# Designing a helical binder for a CsgD family regulator

How can a small protein grip a surface that offers both tiny side chains and bulky ones, both nonpolar patches and positive charges? The site on this target, an actinomycete DNA-binding transcriptional regulator of the CsgD family, mixes alanines, valines and aromatic rings with threonines, an asparagine and arginines. A binder must cover the nonpolar parts without stranding polar groups.

Target sequence: MSPVEGRVLALAAAGATTAAMGKALGLTVDGVNYHVARLSRRWRVPNRTALVARAYVLGVLSREVWPPAVQR

Starting binder sequence: SKEKREELVEEFIKDVEELGLDLKDLEEEKENLRKAFIAADPRAFNELDKFRQKLEKLNLTEEQEKGHGEIFGHVVIAYVDLIEEEAAEAS

Structure prediction before any mutation:
Amino acid sequence: MSPVEGRVLALAAAGATTAAMGKALGLTVDGVNYHVARLSRRWRVPNRTALVARAYVLGVLSREVWPPAVQR
Amino acid sequence: SKEKREELVEEFIKDVEELGLDLKDLEEEKENLRKAFIAADPRAFNELDKFRQKLEKLNLTEEQEKGHGEIFGHVVIAYVDLIEEEAAEAS
């Protein structure tokens, strides 16, 4: 998983708005949506919320860490 | 359990409303969310995502945006935990 994908995932898990994600990442809203869609296709989930849920199930995100951060 | 799933979705809705957000125009969305959580339907995450998108279109204050993020992030964790616990009990 690329560094930008890891940051997108962590911000999505924190419940950040798409606009706030863009500001944090230096991306447009469309750029954020592009990365979310690309990850969602790769992980076979239909949307951003399901993407975050899968990340917790896989252990990519820790349920014991707030704010969210990609593990390893 | 069904009762714990129901408690979780009601607490989520209550927490969002306590941020001062007006959810009266989202009654259908709230009901769809309740049904999905209670049914333990994997589509609960789809209904959460629809709800998230609608809330992003409101004019949130900076404080409401931060509070919404925390509430939303924690409900996803809690629902994942609950569904996994229930799956383990079913084995």

Every structure and outcome here is a computed prediction, and none comes from laboratory measurement. The 91-residue binder meets the site with helices 3 and 4. Substitutions are always in the binder, and each variant is built from and compared with the baseline, the best design so far.

## 1. Positions 56, 65 and 74

Serine replaces Glu56, threonine Glu65 and glycine His74. Glu56 hydrogen-bonds to target Thr18 and pairs with target Arg48, Glu65 hydrogen-bonds to target Thr17, and His74 lies against target Trp66.

After these substitutions, the binder is predicted to hold on more loosely than the baseline does. Ser56 and Gly74 make no lasting contact, and Thr65 only grazes target Thr17. The shorter residues probably cannot reach their partners.

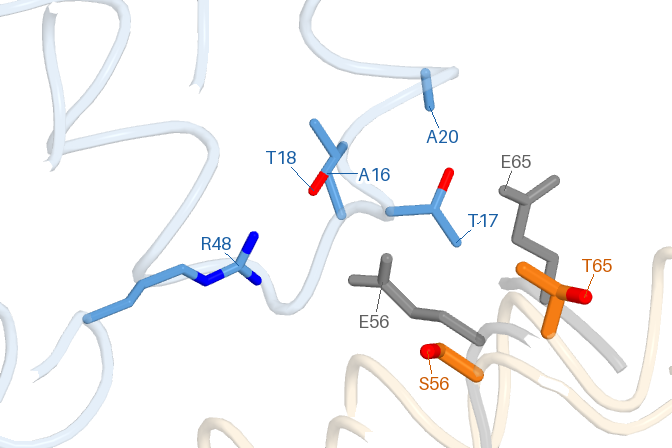
Ser56 and Thr65 near target Thr17, Thr18 and Arg48, with old side chains gray, new ones orange and target residues blue. In every panel, a dashed line is a polar contact in that particular model; the discussion ignores those that don't recur across predictions.

## 2. Positions 45, 49 and 76

This variant has leucine in place of Phe45, serine in place of Asp49 and lysine in place of Val76. Phe45 covers target Thr49, Ala50 and Ala53, Asp49 hydrogen-bonds to target Thr49, and Val76 touches target Ala53 and Tyr56.

One would expect far weaker binding than the baseline's. No reliable arrangement of the complex emerges. Lost hydrogen bonds or a charge on the nonpolar patch could each be responsible.

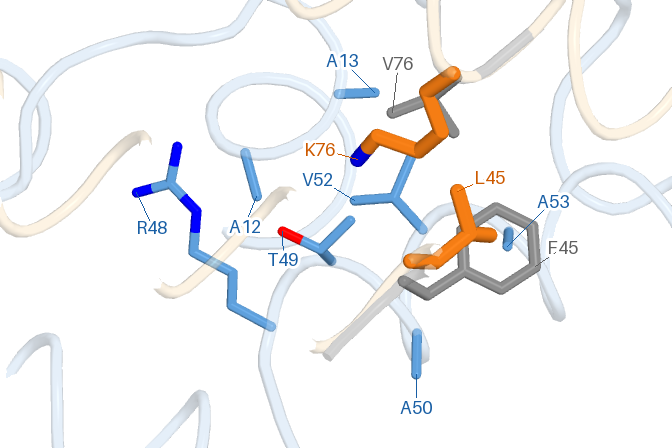
Leu45 and Lys76, overlaid on the earlier pose, near target Thr49, Ala50 and Ala53.

## 3. Positions 56 and 80

Phenylalanine replaces Glu56, the partner of target Thr18 and Arg48, and glutamine replaces Val80, which rests on target Ala53.

Should this pair be adopted, the target is predicted to be held far more weakly. The binder's placement becomes uncertain. Plausibly both are mismatched: a ring where hydrogen bonds were, and an amide against a methyl group.

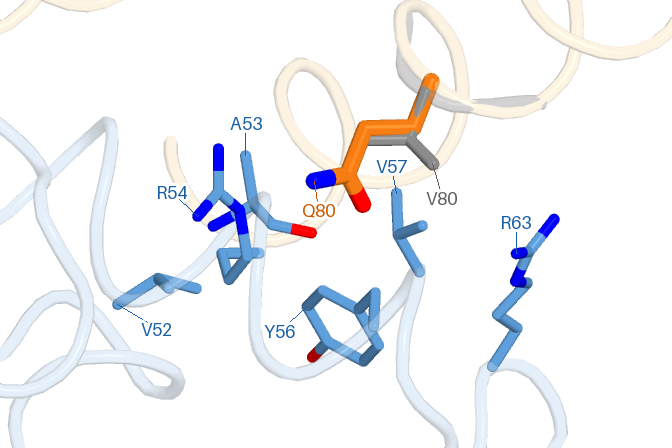
Gln80, overlaid on the earlier pose, near target Ala53, Tyr56 and Val57.

## 4. Positions 77 and 80

Lysine stands in place of Ile77, which touches target Tyr56, Arg63 and Trp66, and arginine in place of Val80, beside target Ala53.

With these substitutions, the modelled grip is looser than the baseline's. Lys77 hydrogen-bonds to the backbone of target Arg63 but leaves Trp66, while Arg80 extends to target Val57. The added contacts may not repay placing positive charges near an arginine.

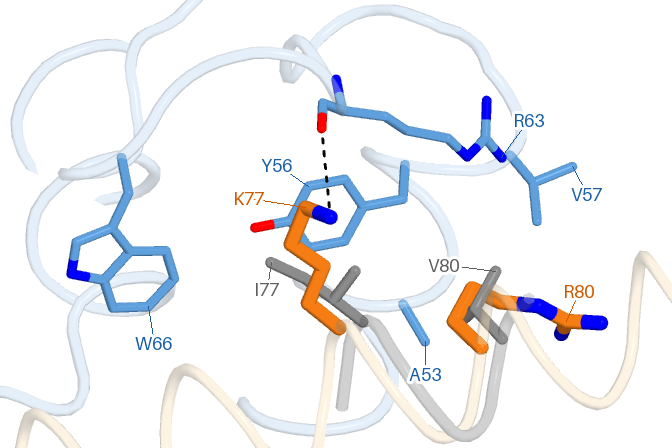
Lys77 and Arg80 with target Ala53, Tyr56, Val57, Arg63 and Trp66.

## 5. Positions 70 and 74

Proline replaces Glu70 and phenylalanine replaces His74; both original residues lean on target Trp66.

One would expect this variant to bind about as tightly as the baseline, which is kept. Both newcomers still touch target Trp66, although binder Ile77 no longer does. This edge seems to accept quite different side chains.

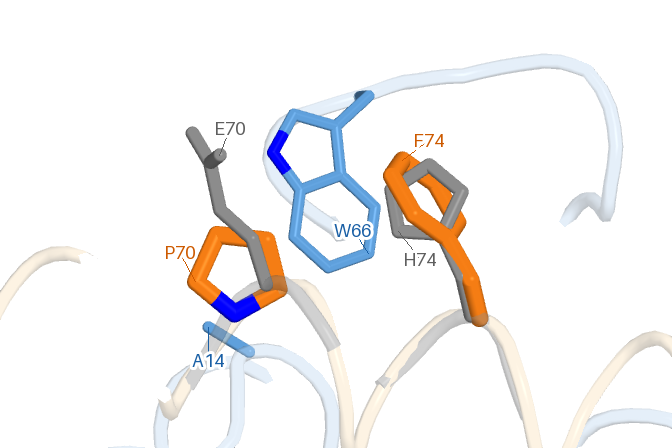
Pro70 and Phe74 beside target Ala14 and Trp66.

## 6. Positions 48 and 73

Asparagine replaces Leu48, which touches target Thr49, and valine replaces Gly73, which just skims target Ala13 and Trp66.

Should these be adopted, the predicted hold will be far weaker. Asn48 keeps its contact and Val73 presses on target Ala13, Ala14 and Trp66, but binder Glu70, His74 and Ile77 all lose that tryptophan. Valine may wedge apart surfaces that glycine lets meet, though Asn48 could also contribute.

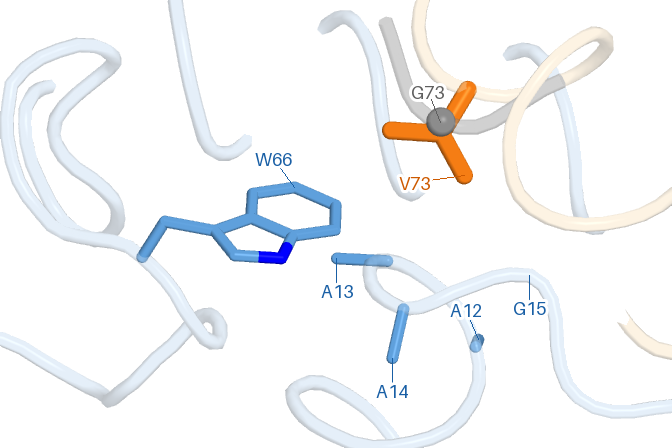
Val73 among target Ala13, Ala14 and Trp66.

## 7. Positions 8 and 51

Methionine takes the place of Leu8 in helix 1, and glycine that of Phe51 in helix 3. Neither original steadily touches the target.

After these substitutions, the binder is predicted to hold on more tightly, and this variant becomes the baseline. Neither new residue engages the target, so the contacts do not explain the gain.

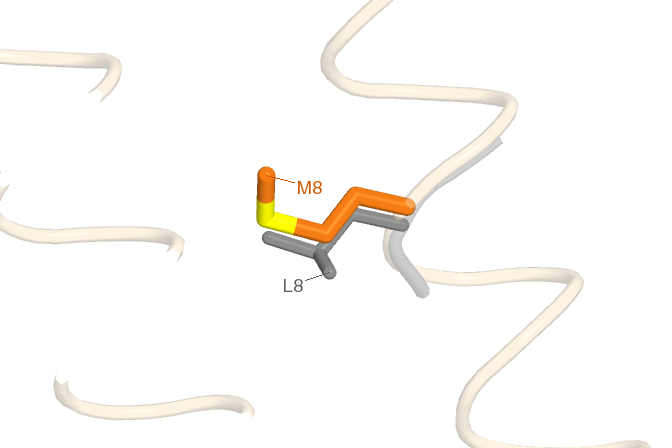
Met8 in place of Leu8, with no target residue close enough to draw.

## 8. Positions 49 and 74

Glutamate replaces Asp49, which touches target Asn47 and bonds to both the backbone and side chain of target Thr49. Tyrosine replaces His74, beside target Trp66.

One would expect binding much like the baseline's, so neither is kept. Glu49 retains target Asn47 and the side-chain bond to Thr49 but loses the backbone bond, and Tyr74 makes no steady contact. Keeping a carboxylate at 49 may be enough.

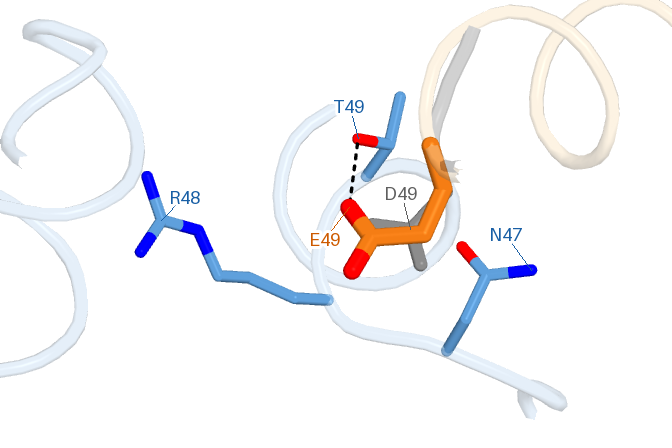
Glu49 beside target Asn47, Arg48 and Thr49.

## 9. Positions 48 and 77

This variant puts phenylalanine in place of Leu48, beside target Thr49, and valine in place of Ile77, against target Tyr56, Arg63 and Trp66.

Should both be adopted, the modelled hold will be far weaker. Phe48 scarcely reaches target Thr49, Val77 loses target Trp66, and binder Val76 slips off target Ala53 and Tyr56. Both substitutions are nonpolar, so shape is the likely problem.

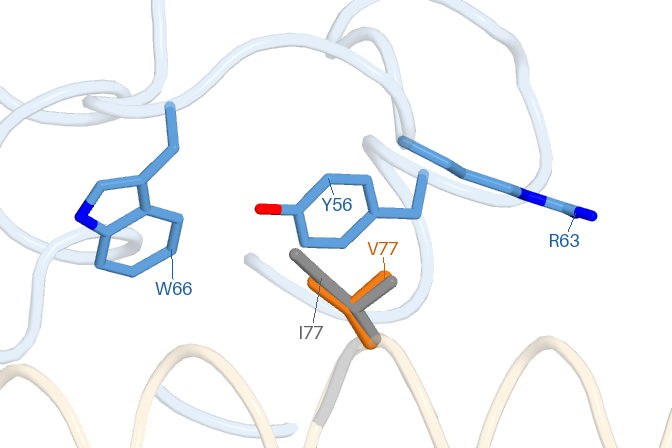
Val77 with target Tyr56, Arg63 and Trp66.

## 10. Positions 25 and 39

Threonine replaces Asp25 in a loop, and isoleucine replaces Ala39 in helix 2. Neither original has a steady target contact.

After these substitutions, the predicted grip is about the same, and the baseline stands. Both positions stay out of the interface, where contacts shift only a little: binder Val80 gains target Tyr56, for example, while binder Leu48 loses target Thr49.

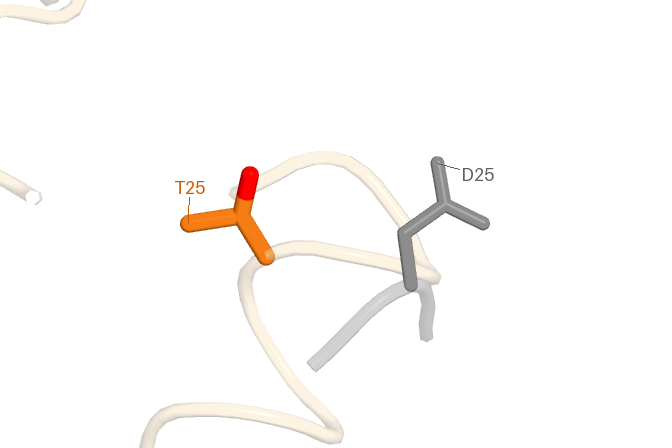
Thr25, with the old binder overlaid on the new pose and no target residue close enough to draw.

## 11. Positions 42, 58 and 68

Glutamate replaces Pro42, alanine Leu58 and methionine His68. None of the originals consistently meets the target.

One would expect this variant to bind about as tightly as the baseline, which stays. Met68 brushes target Thr17, and binder Phe72 loses target Thr49. These peripheral positions apparently matter little in combination.

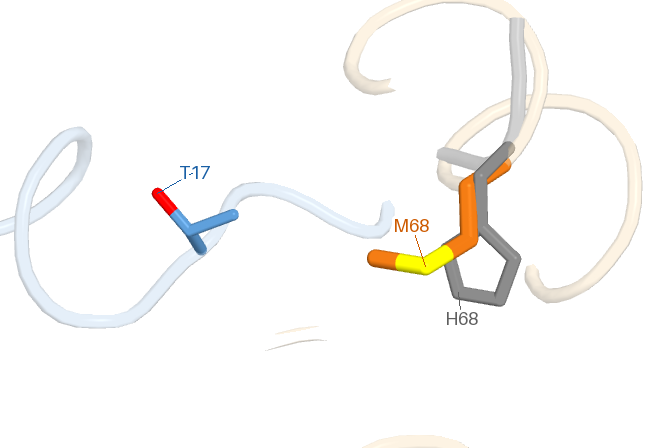
Met68 near target Thr17.

## 12. Positions 45 and 52

Tryptophan stands in place of Phe45, over target Thr49, Ala50 and Ala53. Lysine replaces binder Arg52, which lies against the like-charged target Arg48.

Should these be adopted, the target is predicted to be held about equally tightly, so the baseline remains. Trp45 covers the same patch, suggesting that either ring serves. Lys52 gains a hydrogen bond to the backbone of target Gly15 but still sits near the target's positive Arg48.

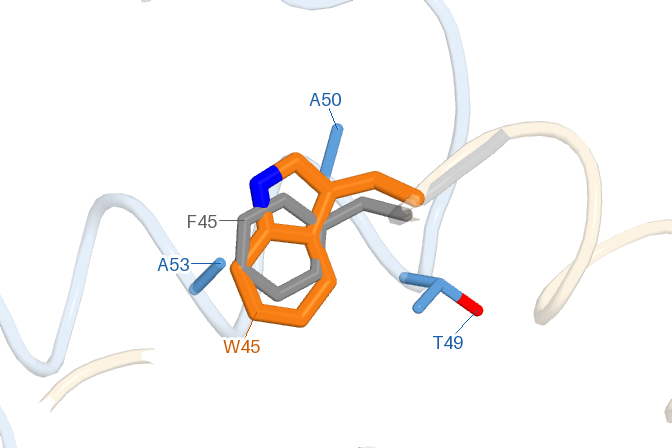
Trp45 over target Thr49, Ala50 and Ala53.

## 13. Positions 49, 56 and 72

Tyrosines replace Asp49 and Glu56, which hydrogen-bond to target Thr49 and Thr18 respectively. Leucine replaces Phe72, another neighbor of target Thr49.

After these substitutions, the predicted hold is far looser than the baseline's. No dependable complex is modelled. Trading both carboxylates for bulky rings probably dismantles the polar anchoring, with Leu72's part unknown.

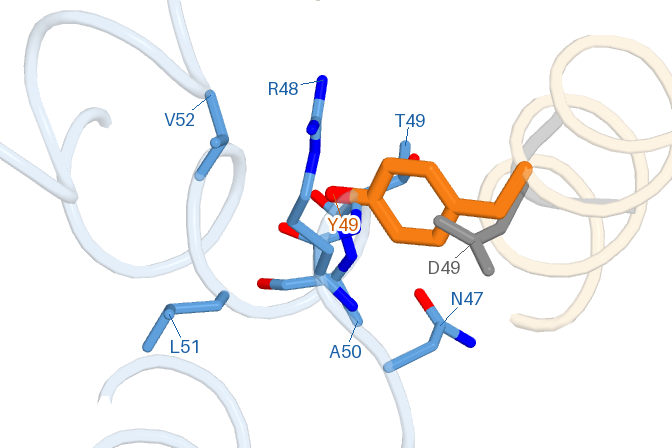
Tyr49, overlaid on the earlier pose, near target Asn47, Arg48 and Thr49.

## 14. Positions 65, 70 and 81

Glutamine replaces Glu65, which hydrogen-bonds to target Thr17. Tryptophans replace Glu70, beside target Trp66, and Asp81, which forms a salt bridge with target Arg63.

One would expect roughly unchanged binding, and the baseline is retained. Gln65 touches target Thr17 without bonding, Trp70 meets target Trp66, and Trp81 lies against target Arg63. New packing may offset the lost polar interactions.

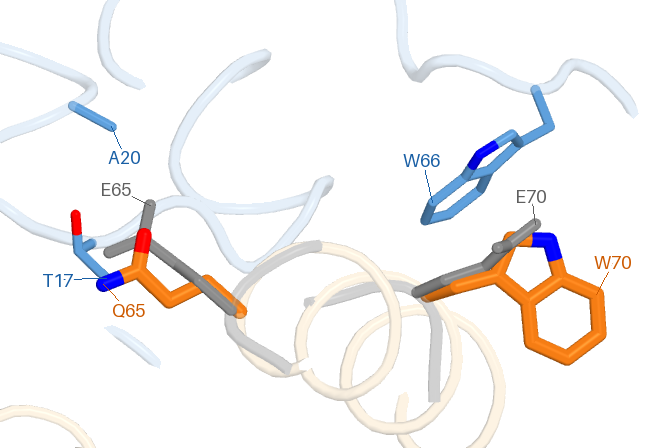
Trp70 and Gln65 with target Trp66 and Thr17.

## 15. Positions 45 and 77

Alanine replaces Phe45, which spans target Thr49, Ala50 and Ala53, and valine replaces Ile77, which spans target Tyr56, Arg63 and Trp66.

Should this pair be adopted, the computed hold will be weaker. Ala45 no longer reaches target Ala53, and Val77 keeps only target Tyr56. Smaller side chains probably leave the surface underfilled.

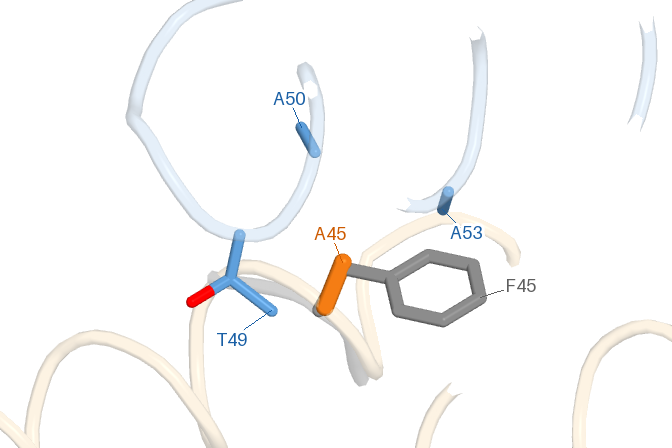
Ala45 beside target Thr49, Ala50 and Ala53.

## 16. Positions 52, 56 and 77

Methionine replaces Arg52, beside target Arg48; aspartate replaces Glu56, at target Thr17 and Thr18; and lysine replaces Ile77, against target Tyr56, Arg63 and Trp66.

After these substitutions, the binder is predicted to hold on more loosely. Met52 removes the like-charge pairing and Asp56 keeps the bonds to target Thr18. As in variant 4, however, Lys77 loses target Trp66 and binder Val76 leaves target Ala53, making the lysine a reasonable suspect.

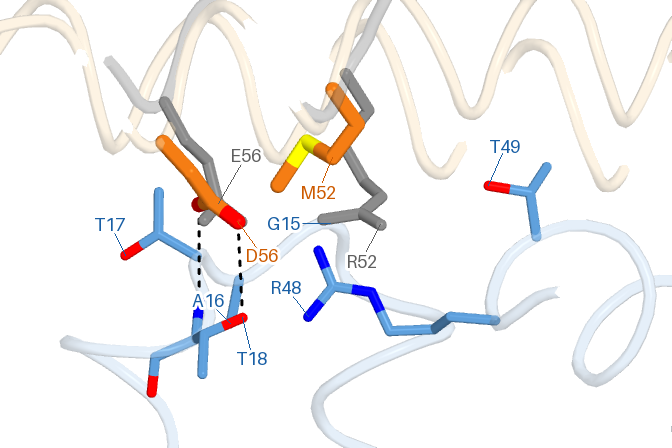
Met52 and Asp56 near target Thr17, Thr18 and Arg48.

## 17. Positions 72, 81 and 83

Histidine takes the place of Phe72, which touches target Thr49. Leucines replace Asp81, the partner of target Arg63, and Ile83, which has no steady target contact.

One would expect tighter binding, and this variant becomes the baseline. His72 keeps target Thr49, Leu81 rests against target Arg63, and Leu83 stays clear, while binder Val76 and Ile77 lose target Tyr56 and Trp66 respectively. Leucine may suit the arginine's hydrocarbon stem and favor the helix, but no single substitution can be credited.

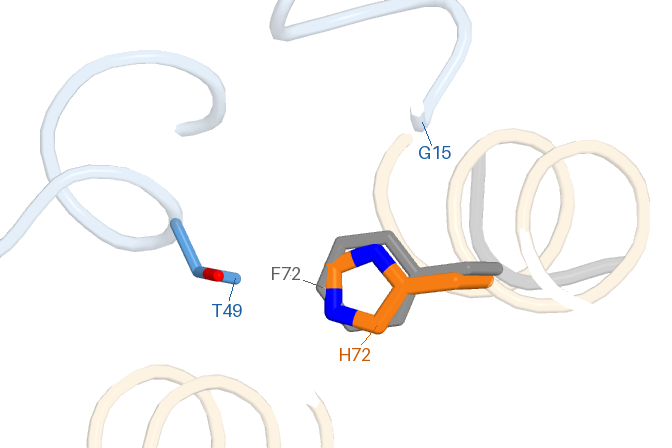
His72 near target Gly15 and Thr49.

## 18. Positions 49, 65 and 70

Lysine replaces Asp49, the hydrogen-bond partner of target Thr49. Aspartate replaces Glu65, beside target Thr17, and alanine replaces Glu70, beside target Trp66.

Should these be adopted, the predicted hold will be far weaker. The binder finds no convincing placement. Charge reversal at 49 is the likeliest cause, since lysine cannot accept hydrogen bonds and would sit near target Arg48.

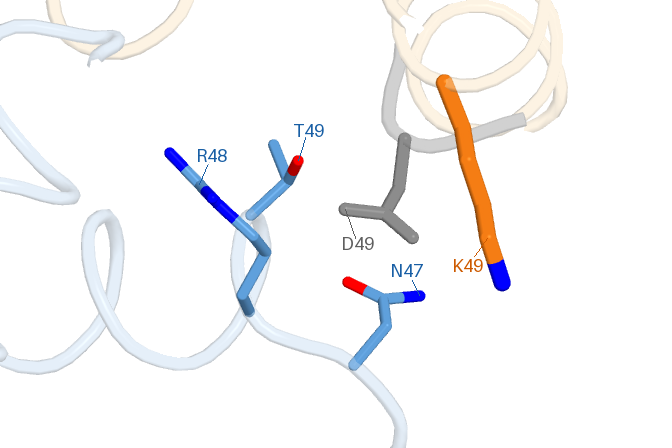
Lys49 near target Asn47, Arg48 and Thr49.

## What this target wants from a binder

The best design is variant 17, carrying Met8, Gly51, His72, Leu81 and Leu83. It is predicted to bind far more tightly than the starting design, with a confidently modelled interface.

Final binder sequence: SKEKREEMVEEFIKDVEELGLDLKDLEEEKENLRKAFIAADPRAFNELDKGRQKLEKLNLTEEQEKGHGEIHGHVVIAYVLLLEEEAAEAS

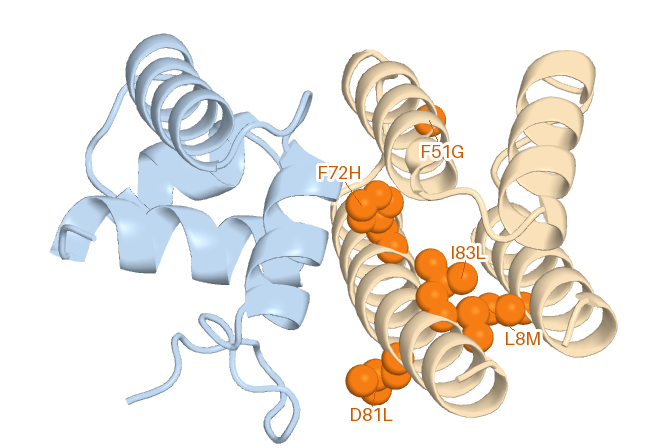
The final complex, with the target pale blue, the binder pale orange and side chains that differ from the start as orange spheres.

Because substitutions come in groups, preferences at single positions are inferences. On helix 3, the predictions favor a carboxylate at 49 for target Asn47 and Thr49, glutamate at 56 for target Thr17 and Thr18, a large aromatic at 45 over target Thr49, Ala50 and Ala53, and leucine at 48.

On helix 4, they favor glycine at 73, valines at 76 and 80 against target Ala53, and isoleucine at 77 against target Tyr56 and Arg63. Target Arg63 accepts a nonpolar neighbor at 81 while binder Glu84 keeps its salt bridge. Histidine suits position 72, and positions 70 and 74, beside target Trp66, allow some variety.

The predictions disfavor removing the acid at 49, putting rings at 56, shrinking 45 or 77, adding bulk at 73, and introducing charged or polar side chains at 76, 77 or 80.